# A Nanobody Against an ASCH Domain-Containing Protein: Mutations at the Interface

The surface covered here is built mostly from strands, bordered by loops and a helical stretch. It mixes aromatic and aliphatic side chains with many acidic ones. The target is an ASCH domain-containing protein, possibly shown as a single domain, and the binder is a nanobody. All structures and all verdicts on binding below are computed, not measured.

Target sequence: MKFTAMKILTLIIKQKWFDAILSGEKTVETREVRPTNTKYISYRDNNTGKVYKKDSDVPESAWDSEKGVDTVINHYDAIQFWVGYEKNRPGALVEVKGVELVDVCDEETKEPIVYEHNGNEYTMTEIDYHLGKVIEKMNC

Starting nanobody sequence: QVQLVESGGGLVQPRGSLRLSCAASGFTVRKAVMSWYRQAPGKEREMVSTISGRNGHTNYSDSVKGRFTISRDNAKNTVYLHMNSLKPEDTAVYYCNAKSRRGNPWGQGTQVTVSS

Numbering runs sequentially along each chain. In the starting model, the nanobody's first loop (CDR1) places Arg30 by the target's Glu60, Asp64 and Trp63, Lys31 by its Asn120 and Glu121, and Val33 on its Val114, Glu121, Tyr122 and Thr123. In CDR2, Arg54 pairs with the target's Glu60, while His57 and Asn59 lie near its Asp103. In CDR3, Lys99 and Arg101 form salt bridges with the target's Glu111 and Glu116. Each trial alters the parent sequence, the best design so far, and only an improvement replaces it.

Trial 1. The mutation Val33 to Lys is predicted to leave the nanobody a much weaker binder. In the parent sequence, this CDR1 valine packs on the target's Val114, Glu121, Tyr122 and Thr123. With lysine, the model finds no reliable placement for the nanobody. A long, charged side chain probably suits this site poorly where a compact hydrophobic one packed. The parent sequence stays.

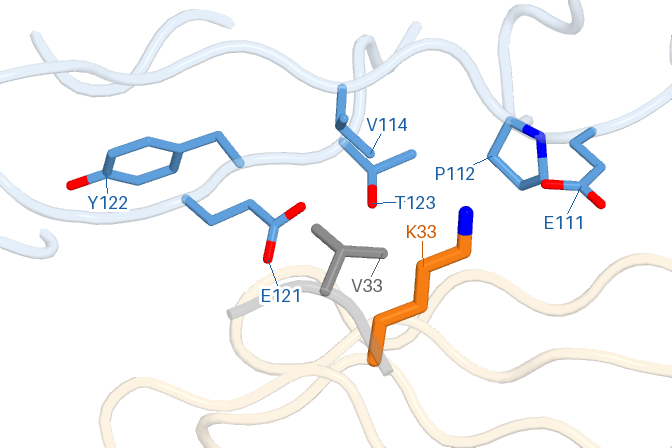
The mutation Val33 to Lys, with target residues including Val114, Glu121, Tyr122 and Thr123; the old side chain is gray, the new one orange and the target's residues blue. Only one of the repeated predictions is pictured each time, with dashes for its possible hydrogen bonds; the text follows the consensus of the predictions, so the two can differ.

Trial 2. The nanobody with Val33 to Ser, Gly56 to Leu, Lys99 to Tyr and Ser100 to Asn is predicted to be a far weaker hit than the parent sequence. Val33 gives up its hydrophobic side chain, and Lys99 its charge, which had paired with the target's Glu111. Gly56 and Ser100 had made only slight contact, with the target's Val69 and Glu121. No dependable pose emerges, so the blame cannot be divided. Losing the charge opposite Glu111 may contribute. The parent sequence stays.

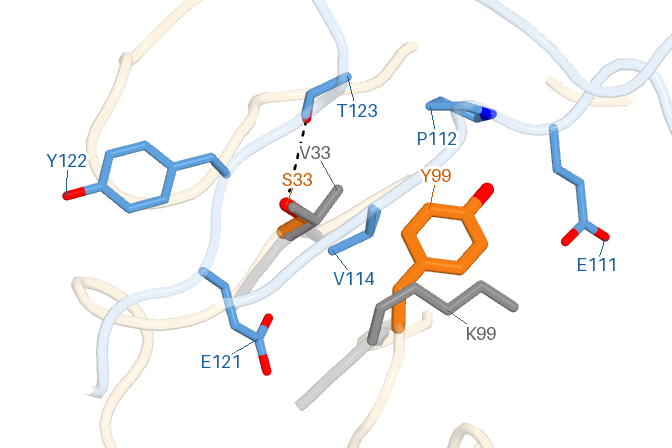
The mutations Val33 to Ser and Lys99 to Tyr, near the target's Glu111, Val114 and Tyr122.

Trial 3. As for Val33 to Trp, His57 to Phe and Asn59 to Tyr, the nanobody ends up binding much worse in the prediction. All three new side chains are large and aromatic. In the parent sequence, His57 packs on the target's Leu101 and hydrogen-bonds to its Asp103, which Asn59 also touches. Phenylalanine cannot replace that side-chain hydrogen bond, and the added bulk may be hard to accommodate. The model gives no trustworthy interface to test either idea. The parent sequence stays.

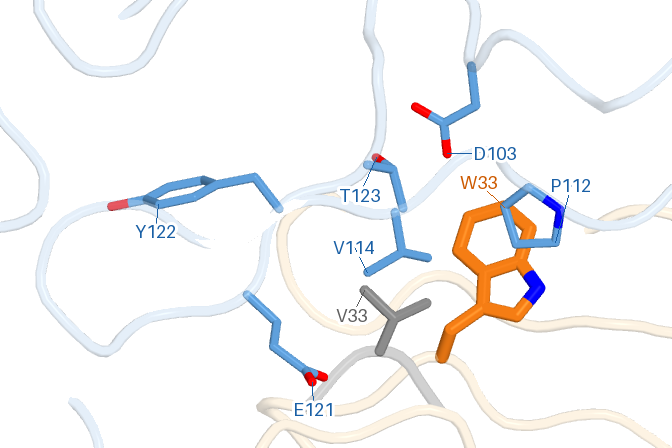
The mutation Val33 to Trp, with the target's Val114, Glu121, Tyr122 and Thr123 among the residues drawn.

Trial 4. Carrying Lys31 to Trp, Thr50 to Val, Arg54 to Glu and Lys99 to Asn, the complex appears far less stable in the model than that of the parent sequence. Arg54 had formed a salt bridge with the target's Glu60 and packed on its Trp63 and Asn120. Lys31 had packed on Asn120, Thr50 on Pro112, and Lys99 had paired with Glu111. Glutamate at 54 puts negative charge where the target is already acidic, a likely source of repulsion. The placement is unreliable, and the four effects remain entangled. The parent sequence stays.

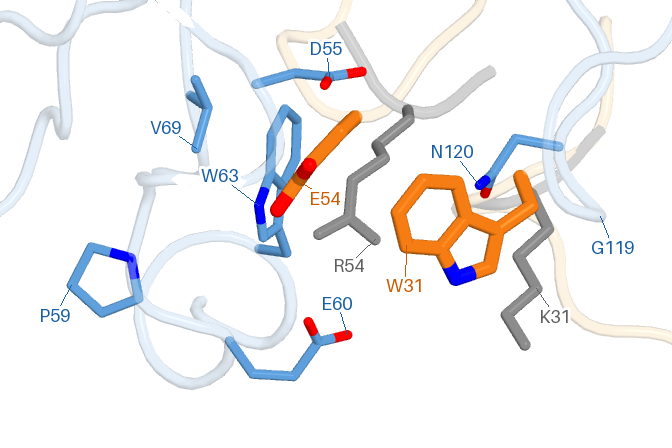
The mutations Lys31 to Trp and Arg54 to Glu, with the variant laid onto the earlier design's pose near the target's Glu60, Trp63 and Asn120.

Trial 5. In the variant with Lys31 to Arg, Val33 to Thr, Ser52 to Gln and Asn59 to Asp, predicted affinity is greatly decreased relative to the parent sequence. Arginine keeps the positive charge at 31, and threonine is close to valine in size but more polar. Ser52 had hydrogen-bonded to the backbone of the target's Thr123. Aspartate at 59 would bring a negative charge towards the target's Asp103, which may be unfavorable. Again no confident arrangement is found, and no single mutation can be blamed. The parent sequence stays.

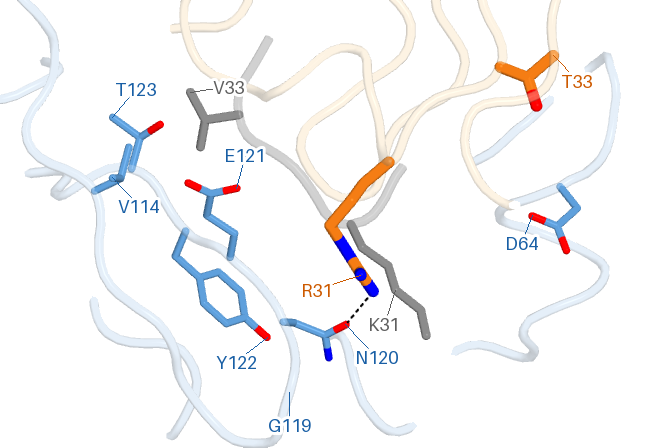
The mutations Lys31 to Arg and Val33 to Thr, with the target's Asn120, Glu121, Tyr122 and Thr123 among the residues drawn.

Trial 6. The Arg30 to Met, Val33 to Pro, Ser35 to Asp and Gly56 to Asp mutant should, by prediction, bind the target far less avidly than the parent sequence. Arg30 had formed salt bridges with the target's Glu60 and Asp64. Methionine has no charge to keep them, a plausible part of the loss. Ser35 had no steady contact with the target, and Gly56 only a slight one. The model cannot place this variant securely, so the rest is unexplained. The parent sequence stays.

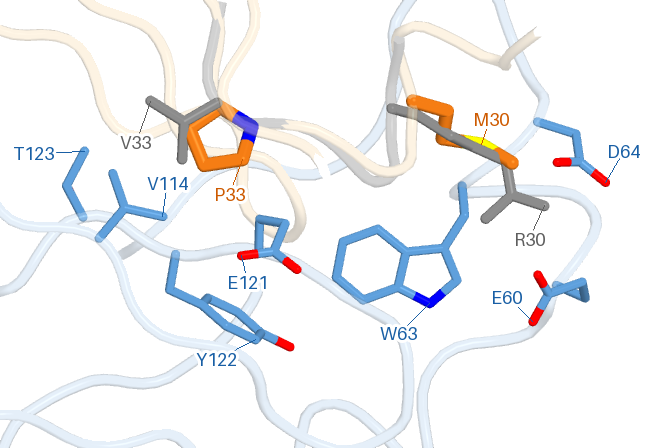
The mutations Val33 to Pro and Arg30 to Met, with the variant laid onto the earlier design's pose near the target's Glu60, Trp63, Asp64 and Tyr122.

Trial 7. Together, Val33 to Ala, Ser52 to Pro, Asn55 to Leu and His57 to Val are predicted to leave the nanobody a weaker binder. Here a pose is found, but it has shifted. Ala33 keeps only marginal contact with the target's Thr123, and Pro52 has none that lasts. Leu55 packs on the target's Val33, Arg34, Pro35 and Tyr122, while Val57 keeps Leu101 but loses the hydrogen bond to Asp103. Backbone pairing of Lys31 and Gly53 with the target's Glu121 also disappears. The smaller side chain at 33 probably fills its site less well, though its share of the loss is unknown. The parent sequence stays.

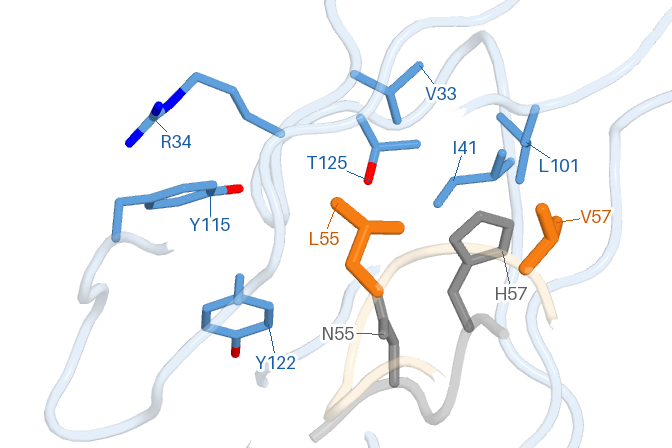
The mutations Asn55 to Leu and His57 to Val, with the target's Val33, Arg34, Leu101 and Tyr122 among the residues drawn.

Trial 8. The nanobody with Val33 to Gly alone is predicted to be a far weaker hit than the parent sequence. Glycine removes the side chain that had packed on the target's Val114, Glu121, Tyr122 and Thr123, and no credible pose is returned. As this is the only mutation, the effect belongs to position 33. The likely reason is the loss of hydrophobic packing. The parent sequence stays.

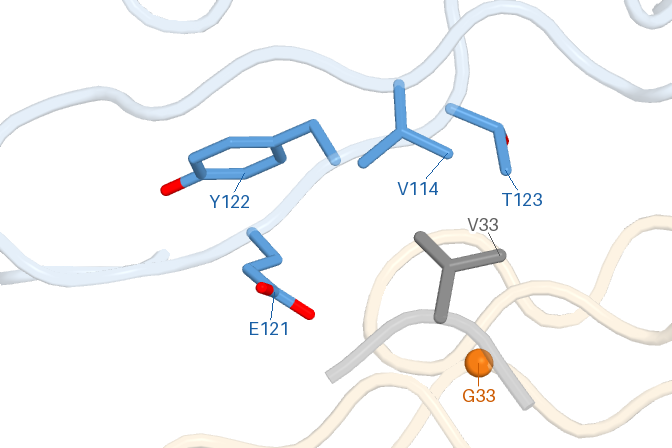
The mutation Val33 to Gly, facing the target's Val114, Glu121, Tyr122 and Thr123.

Trial 9. As for Ala32 to Leu, Thr50 to Lys and Asn59 to Asp, the nanobody ends up binding much worse in the prediction. In the parent sequence, Ala32 only brushes the target's Glu121, Thr50 packs on its Pro112, and Asn59 packs on its Asp103. Aspartate at 59 may again suffer from like charge near Asp103. The interface is not resolved with confidence, and the three mutations cannot be separated. The parent sequence stays.

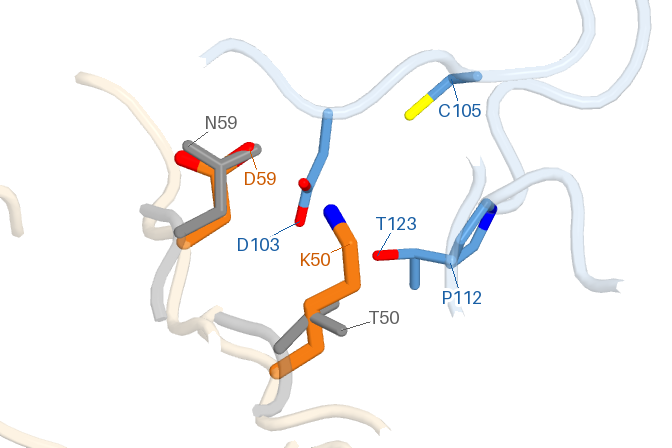
The mutations Thr50 to Lys and Asn59 to Asp, near the target's Asp103, Cys105, Pro112 and Thr123.

Trial 10. Carrying Arg30 to Lys, Ala32 to Ser and Ser100 to Arg, the complex appears less stable in the model than that of the parent sequence. Lys30 keeps both salt bridges, to the target's Glu60 and Asp64, but no longer packs on its Trp63. Residues 32 and 100 still make only faint contact with the target's Glu121. Elsewhere, Tyr37 gains a hydrogen bond to Glu111, and Arg101 loses its packing on Glu116. The lost contact with Trp63 may matter, but the grouping leaves this open. The parent sequence stays.

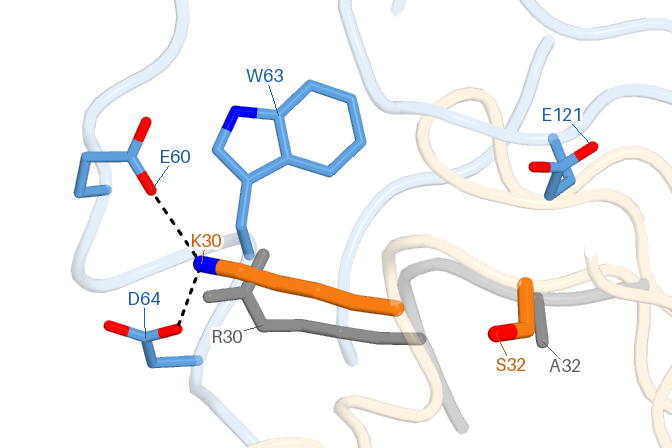
The mutations Arg30 to Lys and Ala32 to Ser, near the target's Glu60, Trp63, Asp64 and Glu121.

Trial 11. In the variant with Lys31 to Arg, Gly53 to Ser and Gly56 to Pro, predicted affinity is increased relative to the parent sequence. Arg31 and Ser53 each gain a hydrogen bond to the target's Asn120 and keep their backbone pairing with its Glu121. Pro56 packs on the target's Ile41, Thr71 and Leu101, where glycine had only grazed Val69. The added polar and nonpolar contacts plausibly explain the gain, without showing which mutation supplies it. Arg31 also occurred in Trial 5, so its surroundings matter. All three mutations are carried forward in a new parent sequence.

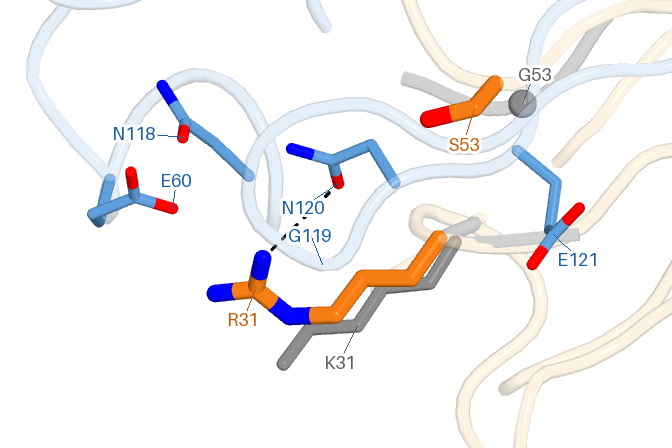
The mutations Lys31 to Arg and Gly53 to Ser, with the target's Asn120 and Glu121 among the residues drawn.

Trial 12. The Arg31 to His, His57 to Leu and Arg101 to Lys mutant should, by prediction, bind the target less avidly than the parent sequence. His31 keeps its hydrogen bond to the target's Asn120 but no longer packs there. Leu57 still packs on Leu101 but loses Thr125. Lys101 exchanges the salt bridge with Glu116 for packing on Gly119. Arg30 regains Trp63, while Pro56 loses its backbone hydrogen bond to Thr71. Reduced packing at 31 and 57 may contribute, but the mutations are not separated here. The parent sequence stays.

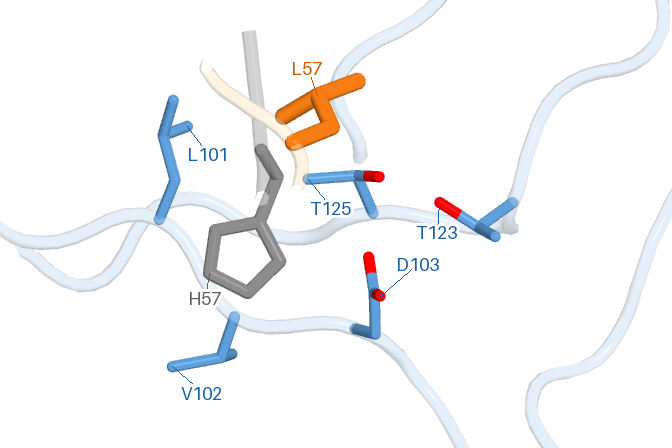
The mutation His57 to Leu, near the target's Leu101, Asp103 and Thr125.

Trial 13. The mutation Arg54 to Ile is predicted to leave the nanobody a weaker binder. Arg54 had packed on the target's Asp55, Trp63, Asn120 and Tyr122 and formed a salt bridge with its Glu60. Ile54 still packs on Trp63 and Tyr122, and adds Tyr43 and Thr71, but it cannot carry the charge. Arg31 takes up salt bridges with Glu60 and Asp64, while Ser52 and Ser53 lose hydrogen bonds to the target. Greasy contact alone seems a poor substitute for arginine here. The parent sequence stays.

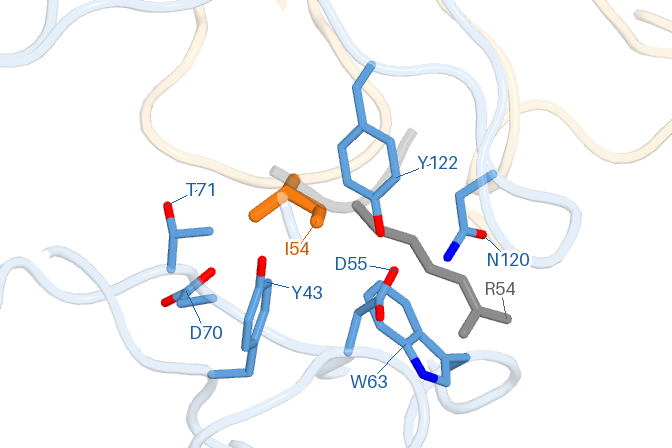
The mutation Arg54 to Ile, with the target's Tyr43, Asp55, Trp63, Asn120 and Tyr122 among the residues drawn.

Trial 14. The nanobody with Arg101 to Lys alone is predicted to be a comparable hit to the parent sequence. As in Trial 12, lysine gives up the salt bridge with the target's Glu116 and packs on Gly119, and Pro56 loses its backbone hydrogen bond to Thr71. These losses seem to cost little. The weakening in Trial 12 therefore probably came from residues 31 and 57, or from the combination. With no improvement, Arg101 is retained.

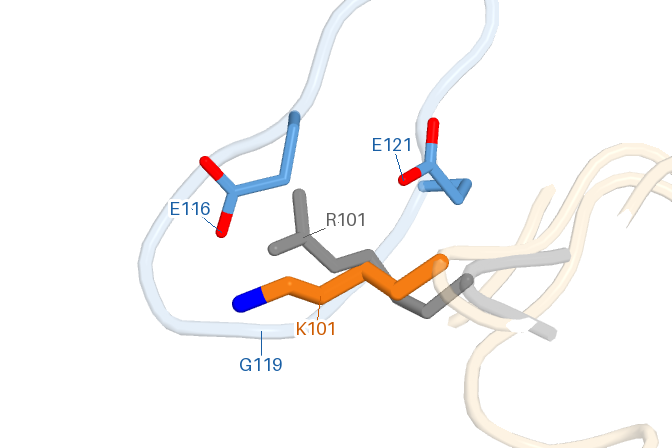
The mutation Arg101 to Lys, near the target's Glu116, Gly119 and Glu121.

Trial 15. As for Arg30 to Gln, Asn55 to Leu, His57 to Val and Thr58 to Lys, the nanobody ends up binding far better in the prediction. The pose shifts. Gln30 gives up two salt bridges but packs on the target's Trp63 and hydrogen-bonds to the backbone of Val69. Leu55 packs on Ile41, Thr71 and Thr125, and Val57 on Leu101, Val102 and Asp103. Lys58 has no steady contact. Thr28 gains a hydrogen bond to Asp64, while Arg31 loses its bonds to Asn120 and Glu121. The new hydrophobic side chains at 55 and 57 plausibly suit this partly nonpolar patch, although both also appeared in Trial 7 with different partners. All four mutations are carried forward.

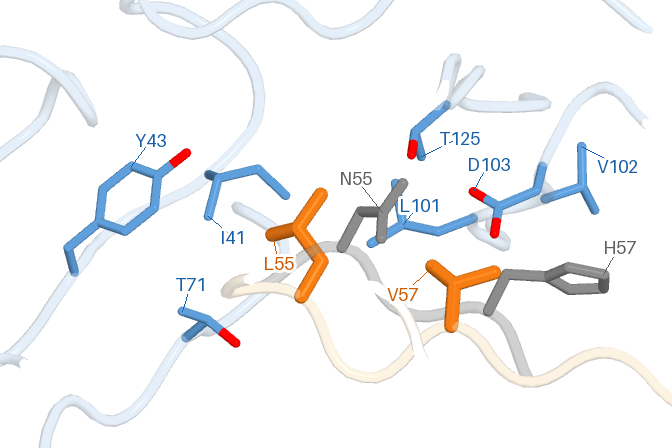
The mutations Asn55 to Leu and His57 to Val, with the old binder laid onto the new pose near the target's Ile41, Thr71, Leu101 and Val102.

Trial 16. Carrying Arg31 to Leu, the complex appears more stable in the model than that of the parent sequence. In the shifted pose, Arg31 had formed salt bridges with the target's Glu60 and Asp64 and packed on Trp63. Leu31 keeps only the packing on Trp63. Val33 gains contact with Tyr122, and Lys99 with Glu121, while Thr28 no longer packs on Asp64. A nonpolar side chain against Trp63 apparently serves better here than the charge did. Leu31 is carried forward.

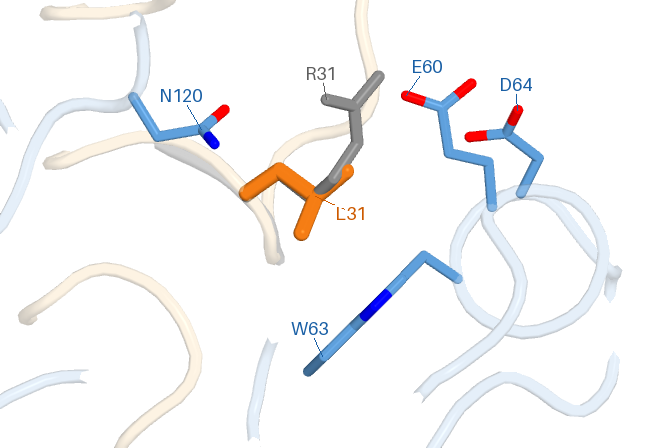
The mutation Arg31 to Leu, near the target's Glu60, Trp63, Asp64 and Asn120.

Trial 17. In the variant with Leu31 to Lys, Pro56 to Ile, Ser100 to Thr and Arg101 to Gly, predicted affinity is greatly decreased relative to the parent sequence. Lys31 pairs through its backbone with the target's Glu121 but leaves Trp63. Ile56 actually gains contacts, packing on Val69 and Asp70 and forming a backbone hydrogen bond to Thr71. Thr100 and Gly101 barely reach Glu121, and Asn59 loses Cys105. Losing the nonpolar contact with Trp63 may contribute, but these changes do not account for so large a drop. The parent sequence stays.

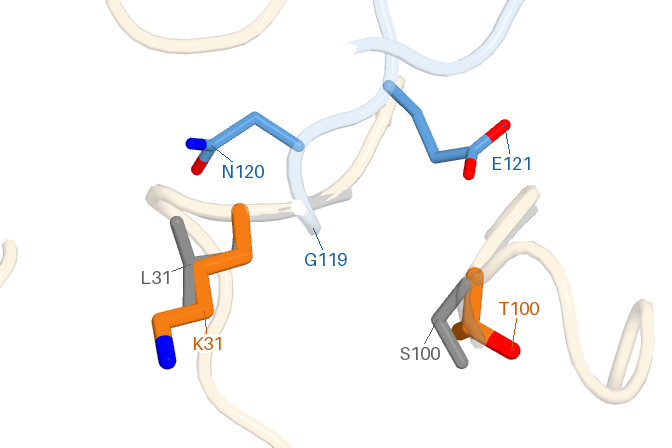
The mutations Leu31 to Lys and Ser100 to Thr, with the old binder laid onto the new pose near the target's Gly119, Asn120 and Glu121.

The best design overall is the one from Trial 16. It differs from the start by Arg30 to Gln, Lys31 to Leu, Gly53 to Ser, Asn55 to Leu, Gly56 to Pro, His57 to Val and Thr58 to Lys, and is predicted to bind far better.

Final nanobody sequence: QVQLVESGGGLVQPRGSLRLSCAASGFTVQLAVMSWYRQAPGKEREMVSTISSRLPVKNYSDSVKGRFTISRDNAKNTVYLHMNSLKPEDTAVYYCNAKSRRGNPWGQGTQVTVSS

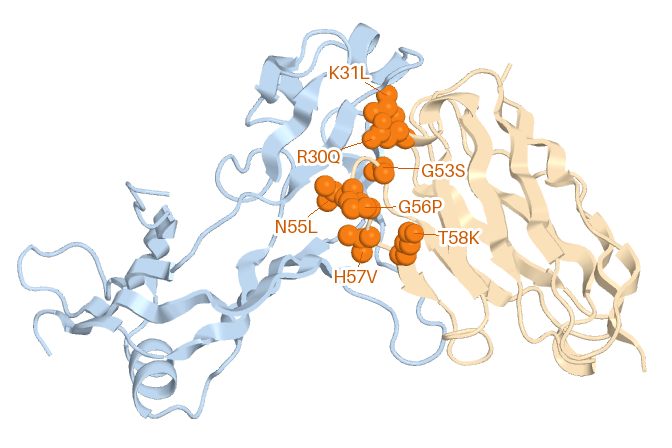
The whole final complex, with the target pale blue, the binder pale orange, and the side chains that differ from the start shown as orange spheres.

What does this target want from a binder? The predictions favor valine at position 33, against the target's Val114, Tyr122 and Thr123. Lysine and glycine each fail there alone, and every other replacement tried falls in a losing group. Position 54 favors arginine, which in the final model reaches the target's Asp55, Trp63, Asn120 and Tyr122. Isoleucine alone is predicted to be weaker, and glutamate occurs in a group that fares much worse.

Near the target's Trp63, the predictions favor leucine at 31 once the pose has shifted. Glutamine at 30 also packs there, but its own contribution is not isolated. Leucine at 55 and valine at 57 suit the patch around Ile41, Leu101 and Val102 in the final setting, yet the same pair sits in a losing group in Trial 7. Serine at 53 and proline at 56 arrive in a successful group, so their separate value is also unproven.

Position 59 is best left as asparagine, since aspartate and tyrosine appear only in groups predicted to be far worse. Lysine at 99, beside the target's Glu111 and Glu121, is likewise prudent to keep. Position 101 tolerates arginine or lysine. Above all, the predictions advise against disturbing Val33, against negative charge near the target's acidic residues, and against assuming that a mutation will behave the same way in a different pose.